A glutamate lies beside a patch of phenylalanines, leucines and valines at the chosen site on bacterial GDP-mannose 6-dehydrogenase, the target of this 70-residue minibinder. All structures and binding effects described here are computational predictions, and none has been measured.

Target sequence: MKRKICVIGLGYVGLPLARLFSTKFETVGFDMNQARVDALMAGHDATFEVSDELLQDAIRNHDFICTTDLKKVEDCNFYVVAVPTPVDENNRPDLKPLWGASETVGKVISKGDIVVYESTVYPGVTEEECLPVVEKVSGLKFNKEFWKIFITTLLASSSEDKVKMR

Starting binder: MSRERSEEVLREFSEFLERKKREFKNAESKEDKLKVLVEIFKEFVKEIETSSKEELDAMIDKLDELSKEL

Initially, binder helix 2 runs past the target's P123 and that glutamate, E118, to the target helix bearing L17, L20, F21 and K24. Binder helix 3 covers the target's R3, F25, F78, I114 and W147. Each mutant changes the binder and is compared with its parent, the best design so far.

## Mutant 1

I48G+E49R+K53M is expected to be a much weaker binder and is discarded. In the parent, I48 rests against target L20 and F21, E49 against L20, and K53 against F25. The mutant has no reliable placement. Glycine removes a hydrophobic side chain and destabilizes helices, making it a plausible but unproven cause.

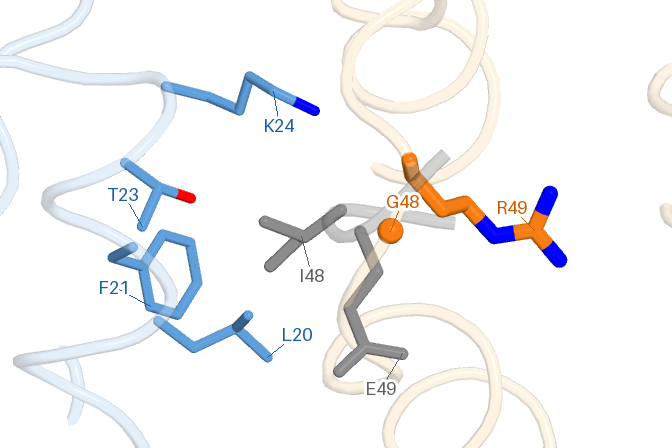
I48G and E49R overlaid on the parent's pose near target L20, F21 and K24, with old side chains gray, new ones orange and target residues blue. Each close-up shows one of several predicted models, with close polar atoms joined by dashes; only those that persist from model to model count as bonds in the text.

## Mutant 2

K30I+I48R is predicted to bind far more weakly, so the parent stays. Binder K30 originally meets target P123, but the new complex is too uncertain to assign contacts. Arginine at 48 would put a charge against the target's nonpolar L20 and F21, near its positive K24. Like glycine, it probably cannot replace the hydrophobic packing.

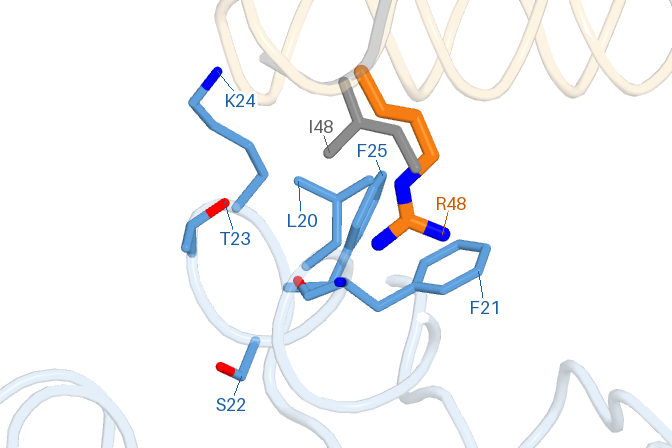
I48R overlaid on the parent's pose beside target L20, F21, K24 and F25.

## Mutant 3

F44Q+I60L is also expected to be a much weaker binder and is dropped. L60 keeps isoleucine's contacts with target R3, F25 and F78, whereas polar Q44 gives up the ring's packing on target F21 and only grazes F25. The binder shifts, bringing its F41 against target F21 and F78 but losing target P123. The missing ring at 44 is the likelier cause.

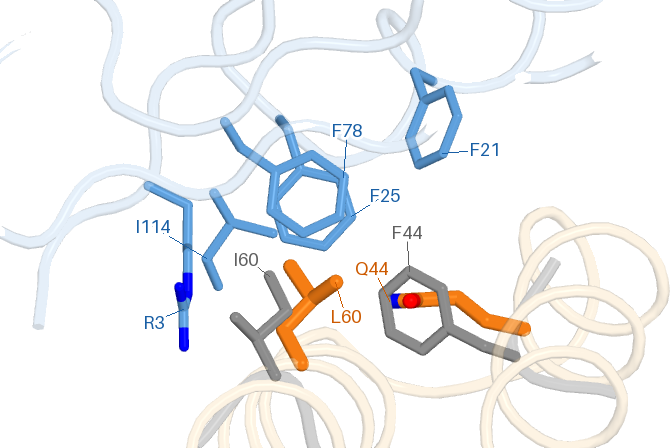
I60L and F44Q with target R3, F21, F25 and F78.

## Mutant 4

F41W+I48V is predicted to bind more tightly and becomes the parent. Binder F41 lay against target V116 and E118. The larger tryptophan keeps V116, reaches target F21, V80, F150 and T152, and hydrogen-bonds to E118. An indole suits such a spot, offering both a broad nonpolar face and an NH donor. V48 preserves the packing on target L20 and F21 and the backbone hydrogen bond to K24. The contacts point to W41, although neither change is tested alone.

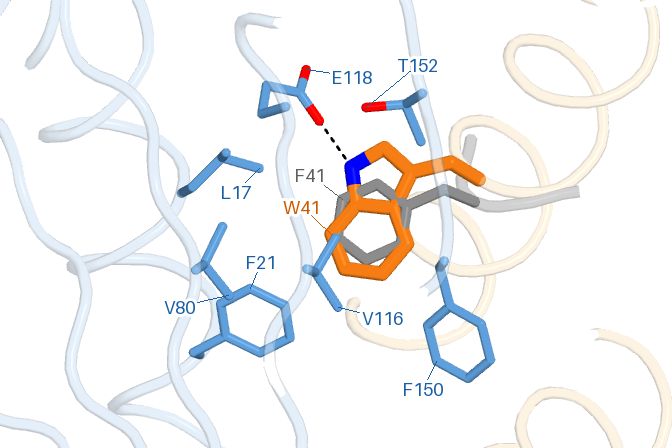
F41W among target F21, V80, V116, E118, F150 and T152.

## Mutant 5

With K30E+L34N+S51N, predicted binding is about the same, and the parent is retained. Binder K30 and L34 both leaned on target P123; E30 now only brushes it, and N34 moves to target T153. N51 keeps serine's backbone hydrogen bond to target K24. Close packing on the proline appears dispensable, though new contacts, such as binder I40 with target F150, may compensate.

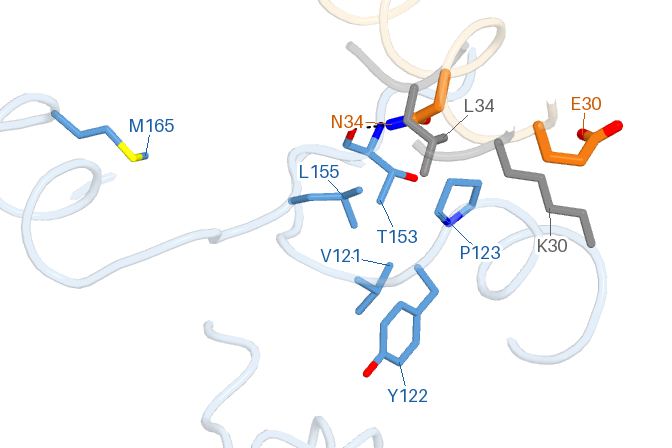
L34N and K30E near target Y122, P123 and T153.

## Mutant 6

K30E+E54D leaves expected binding essentially unchanged and is not adopted. E30 again loosens the contact with target P123, and neither acid at binder position 54 steadily meets the target. Tolerance of a charge reversal suggests that position 30 is peripheral.

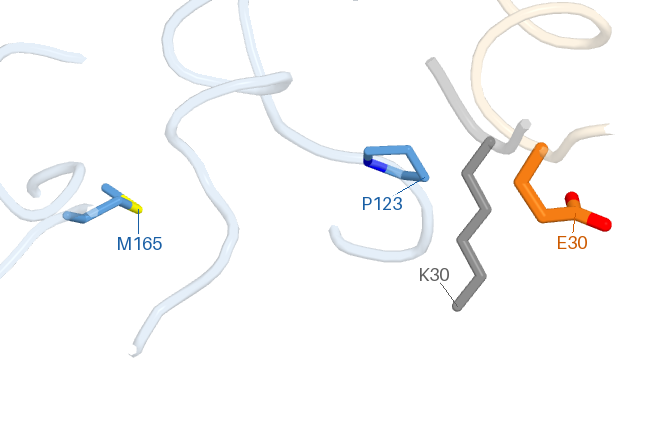
K30E with target P123 and M165.

## Mutant 7

L37H+W41Y+L56H is expected to be a weaker binder and is set aside. It sits in a different pose. H37 trades leucine's packing on target I151 for L154 and a hydrogen bond to E118. Y41 also bonds to target E118 and keeps F21 and V116, but loses V80, F150 and T152. H56 leaves target K24 and F25 for W147. More polar side chains may serve these nonpolar surfaces less well, but their effects cannot be separated.

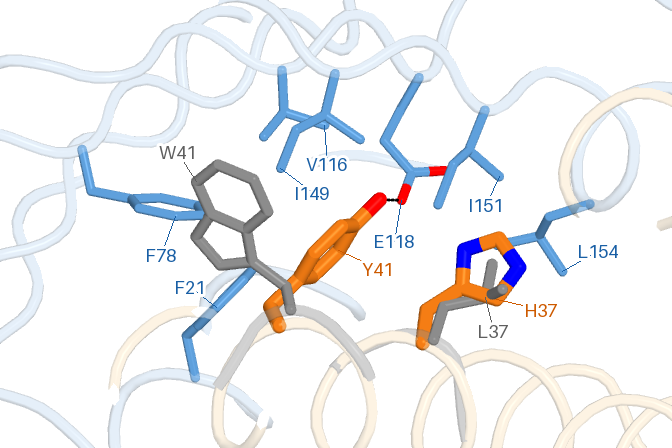
W41Y and L37H near target F21, V116, E118, I151 and L154, with the parent overlaid on the new pose.

## Mutant 8

K30D+L34N+S67A is predicted to bind about as tightly as the parent, which stays. D30 and N34 largely release target P123, and A67 exchanges serine's contact with target F150 for a light touch on K148 and I149. These outer contacts seem to contribute little.

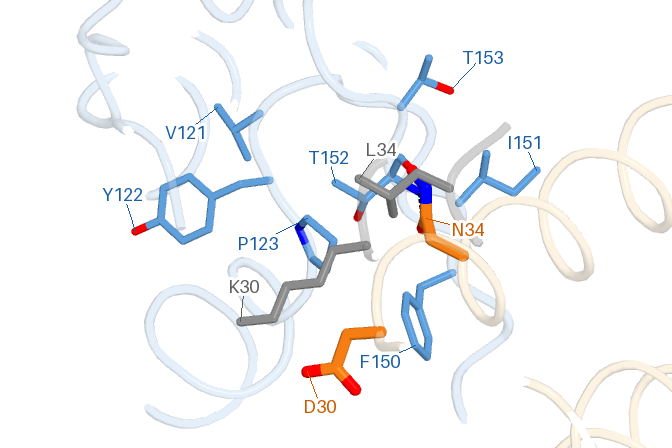
L34N and K30D near target P123, I151 and T153.

## Mutant 9

L37V+V45Y+K53W is predicted to bind much more weakly and is discarded. The shorter V37 scarcely reaches target I151, and W53 leaves target F25 for K2 and K24. Where binder V45 touched target L17, tyrosine extends to F21 and E118, while binder W41 loses F21. This suggests that the added ring crowds the tryptophan out of place.

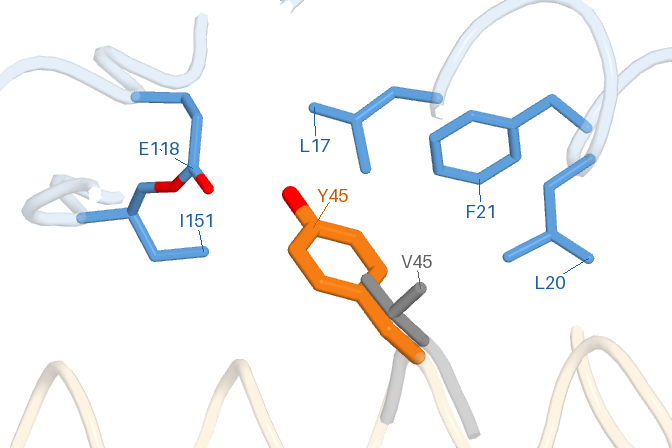
V45Y among target L17, L20, F21 and E118.

## Mutant 10

K53R+L70V is expected to be a weaker binder, and the parent stands. R53 keeps lysine's contact with target F25 and adds a hydrogen bond to the backbone of target K24. The terminal V70 grazes target N143, where leucine had no steady partner. These contacts do not explain the decline.

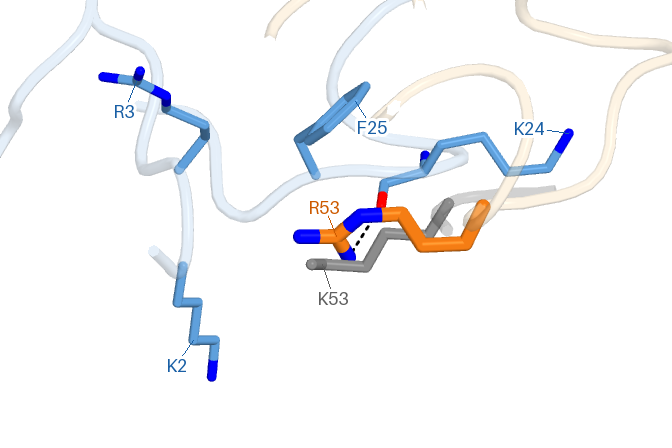
K53R beside target K2, R3, K24 and F25.

## Mutant 11

For I60L+D64S+K68Y, predicted binding is comparable to the parent's, and the changes are not kept. L60 holds target R3 and F78, as isoleucine did, and adds F25. S64 is as marginal as the aspartate it replaces, and Y68 only skims target N143 and W147. Leucine's apparent acceptability at 60 strengthens the suspicion against F44Q in mutant 3.

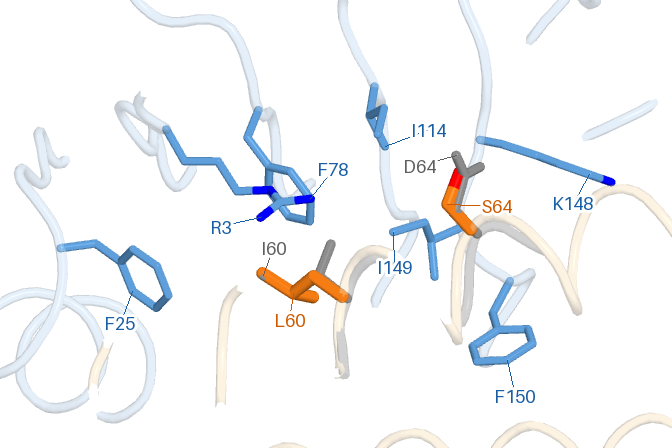
I60L and D64S with target R3, F25, F78, I114 and I149.

## Mutant 12

L34N+L37V+D64G makes no clear difference to expected binding, so the parent remains. N34 stays against target P123, V37 moves from target I151 to F150, and position 64 swaps a faint contact with target K148 for one with I114. Since L37V is tolerated here, V45Y or K53W more likely accounts for mutant 9.

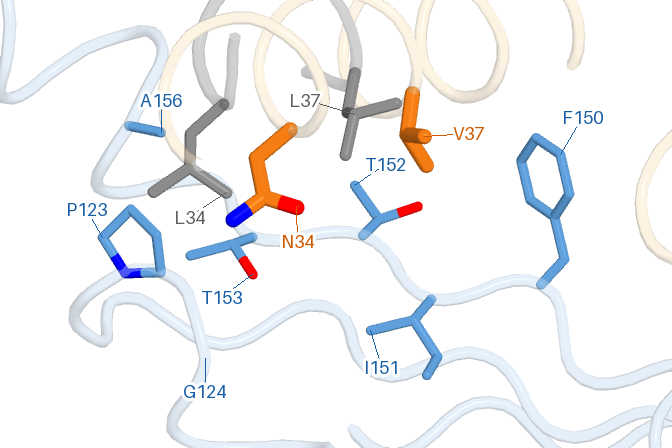
L34N and L37V near target P123, F150 and I151.

## Mutant 13

E49K+I60R is expected to be a far weaker binder and is rejected. No dependable pose emerges. In the parent, E49 lies on target L20, and I60 on target R3 and F78. Arginine at 60 would face another arginine and an aromatic surface better suited to an aliphatic partner, though the charge reversal at 49 may also matter.

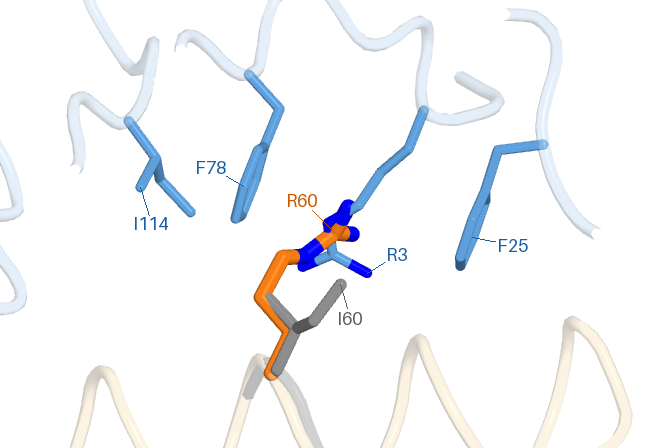
I60R overlaid on the parent's pose near target R3, F25, F78 and I114.

## Mutant 14

Predicted binding is again much weaker with L34F+F44L+I60R, which is dropped. The parent's L34, F44 and I60 meet target P123, F21 and F78, respectively, but the mutant cannot be placed with confidence. Arginine at 60 and loss of the ring at 44 both echo earlier setbacks, and either could be responsible.

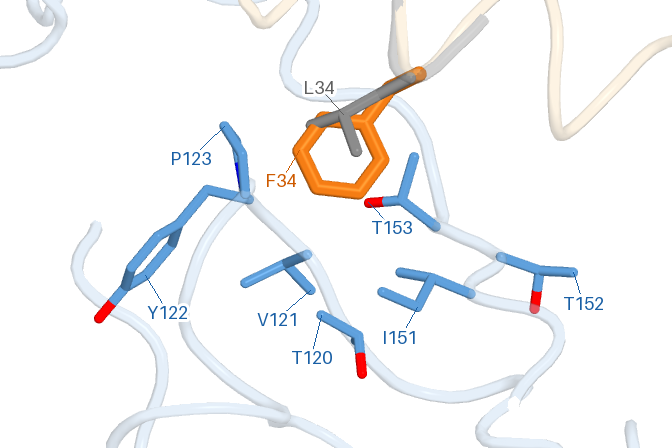
L34F overlaid on the parent's pose near target Y122, P123 and T152.

## Mutant 15

K30F+L56F is predicted to bind far more weakly and is not pursued. Its position on the target is uncertain. Binder position 30 has tolerated acidic replacements, so suspicion falls on 56, where leucine nestles against target K24 and F25 and a rigid ring may not fit.

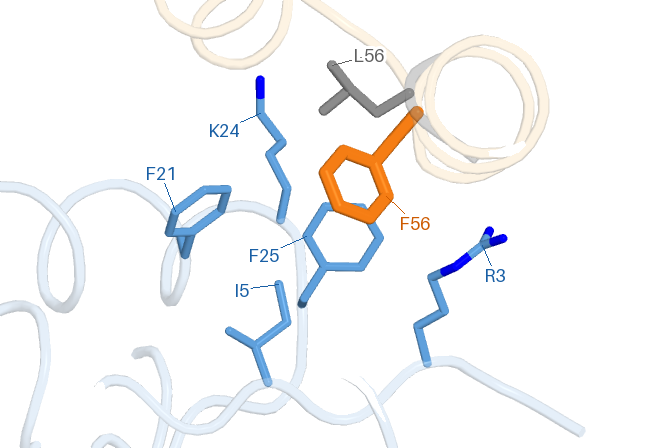
L56F overlaid on the parent's pose beside target F21, K24 and F25.

## Mutant 16

L56F+D64F is likewise expected to be a much weaker binder, leaving the parent in place. F56 keeps target F25 but exchanges K24 for F21. F64 lies against target W147 and I149, where aspartate only grazed K148. The added aromatic contacts do not explain the loss, but the recurrence of L56F suggests that leucine's shape matters.

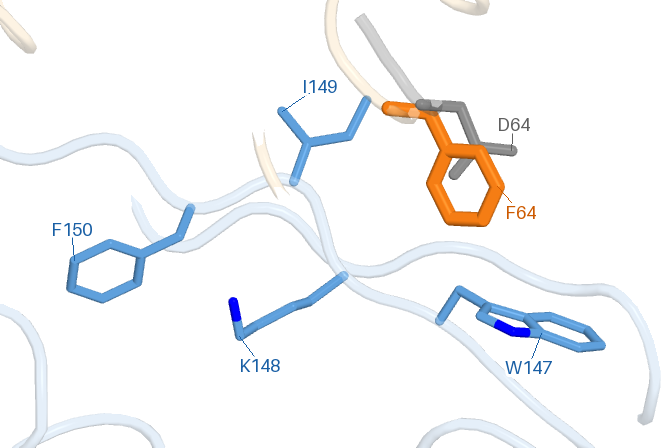
D64F with target W147, K148, I149 and F150.

## Mutant 17

L34N+S51N+D64G is predicted to bind more tightly and becomes the parent. N34 moves from target P123 to T152, a plausible polar neighbor. N51 retains the backbone hydrogen bond to target K24, and G64 lightly touches target I114. Elsewhere, binder K53 leaves target F25 to hydrogen-bond with the backbone of R3, and binder D57 settles against target M1 and K2. Helix 3 may thus sit better against the target's N-terminus. All three changes appeared earlier in neutral mutants, so none can be credited alone.

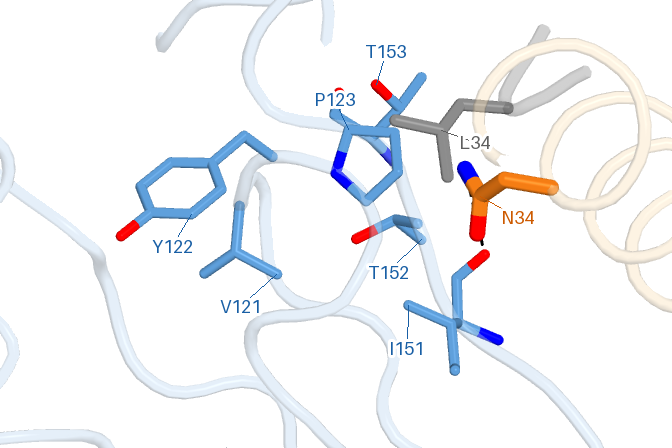
L34N near target P123, I151, T152 and T153.

## What the predictions favor

The best design is mutant 17, carrying L34N+F41W+I48V+S51N+D64G. It has a confidently modelled interface and is expected to be a stronger binder than the starting design.

Final binder: MSRERSEEVLREFSEFLERKKREFKNAESKEDKNKVLVEIWKEFVKEVETNSKEELDAMIDKLGELSKEL

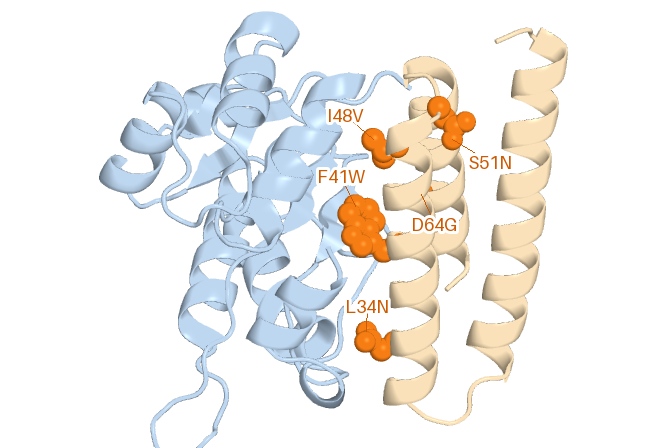
The whole final complex, with the target pale blue, the binder pale orange and side chains that differ from the start as orange spheres.

The predictions favor a hydrophobic core centered on target F21. Binder position 41 suits tryptophan, which covers target F21, F78, V80 and V116 while hydrogen-bonding to E118. Beside it, they favor phenylalanine at 44 and compact aliphatic residues at 45 and 48, facing target L17, L20 and F21. On helix 3, leucine at 56 and isoleucine or leucine at 60 cover target F25 and F78.

Polar contacts line the rim. In the final model, binder E49 and D61 form salt bridges with target R166 and R3, the backbones of binder 48 and 51 bond to target K24, and binder K53 and D57 bond to the backbone of target R3. Binder positions 30 and 34 accept polar residues, and 64 accepts small ones.

Although every change was tested in combination, the predictions argue against glycine or arginine at 48, arginine at 60, a positive charge at 49, removing the ring at 44, and adding rings at 45 or 56.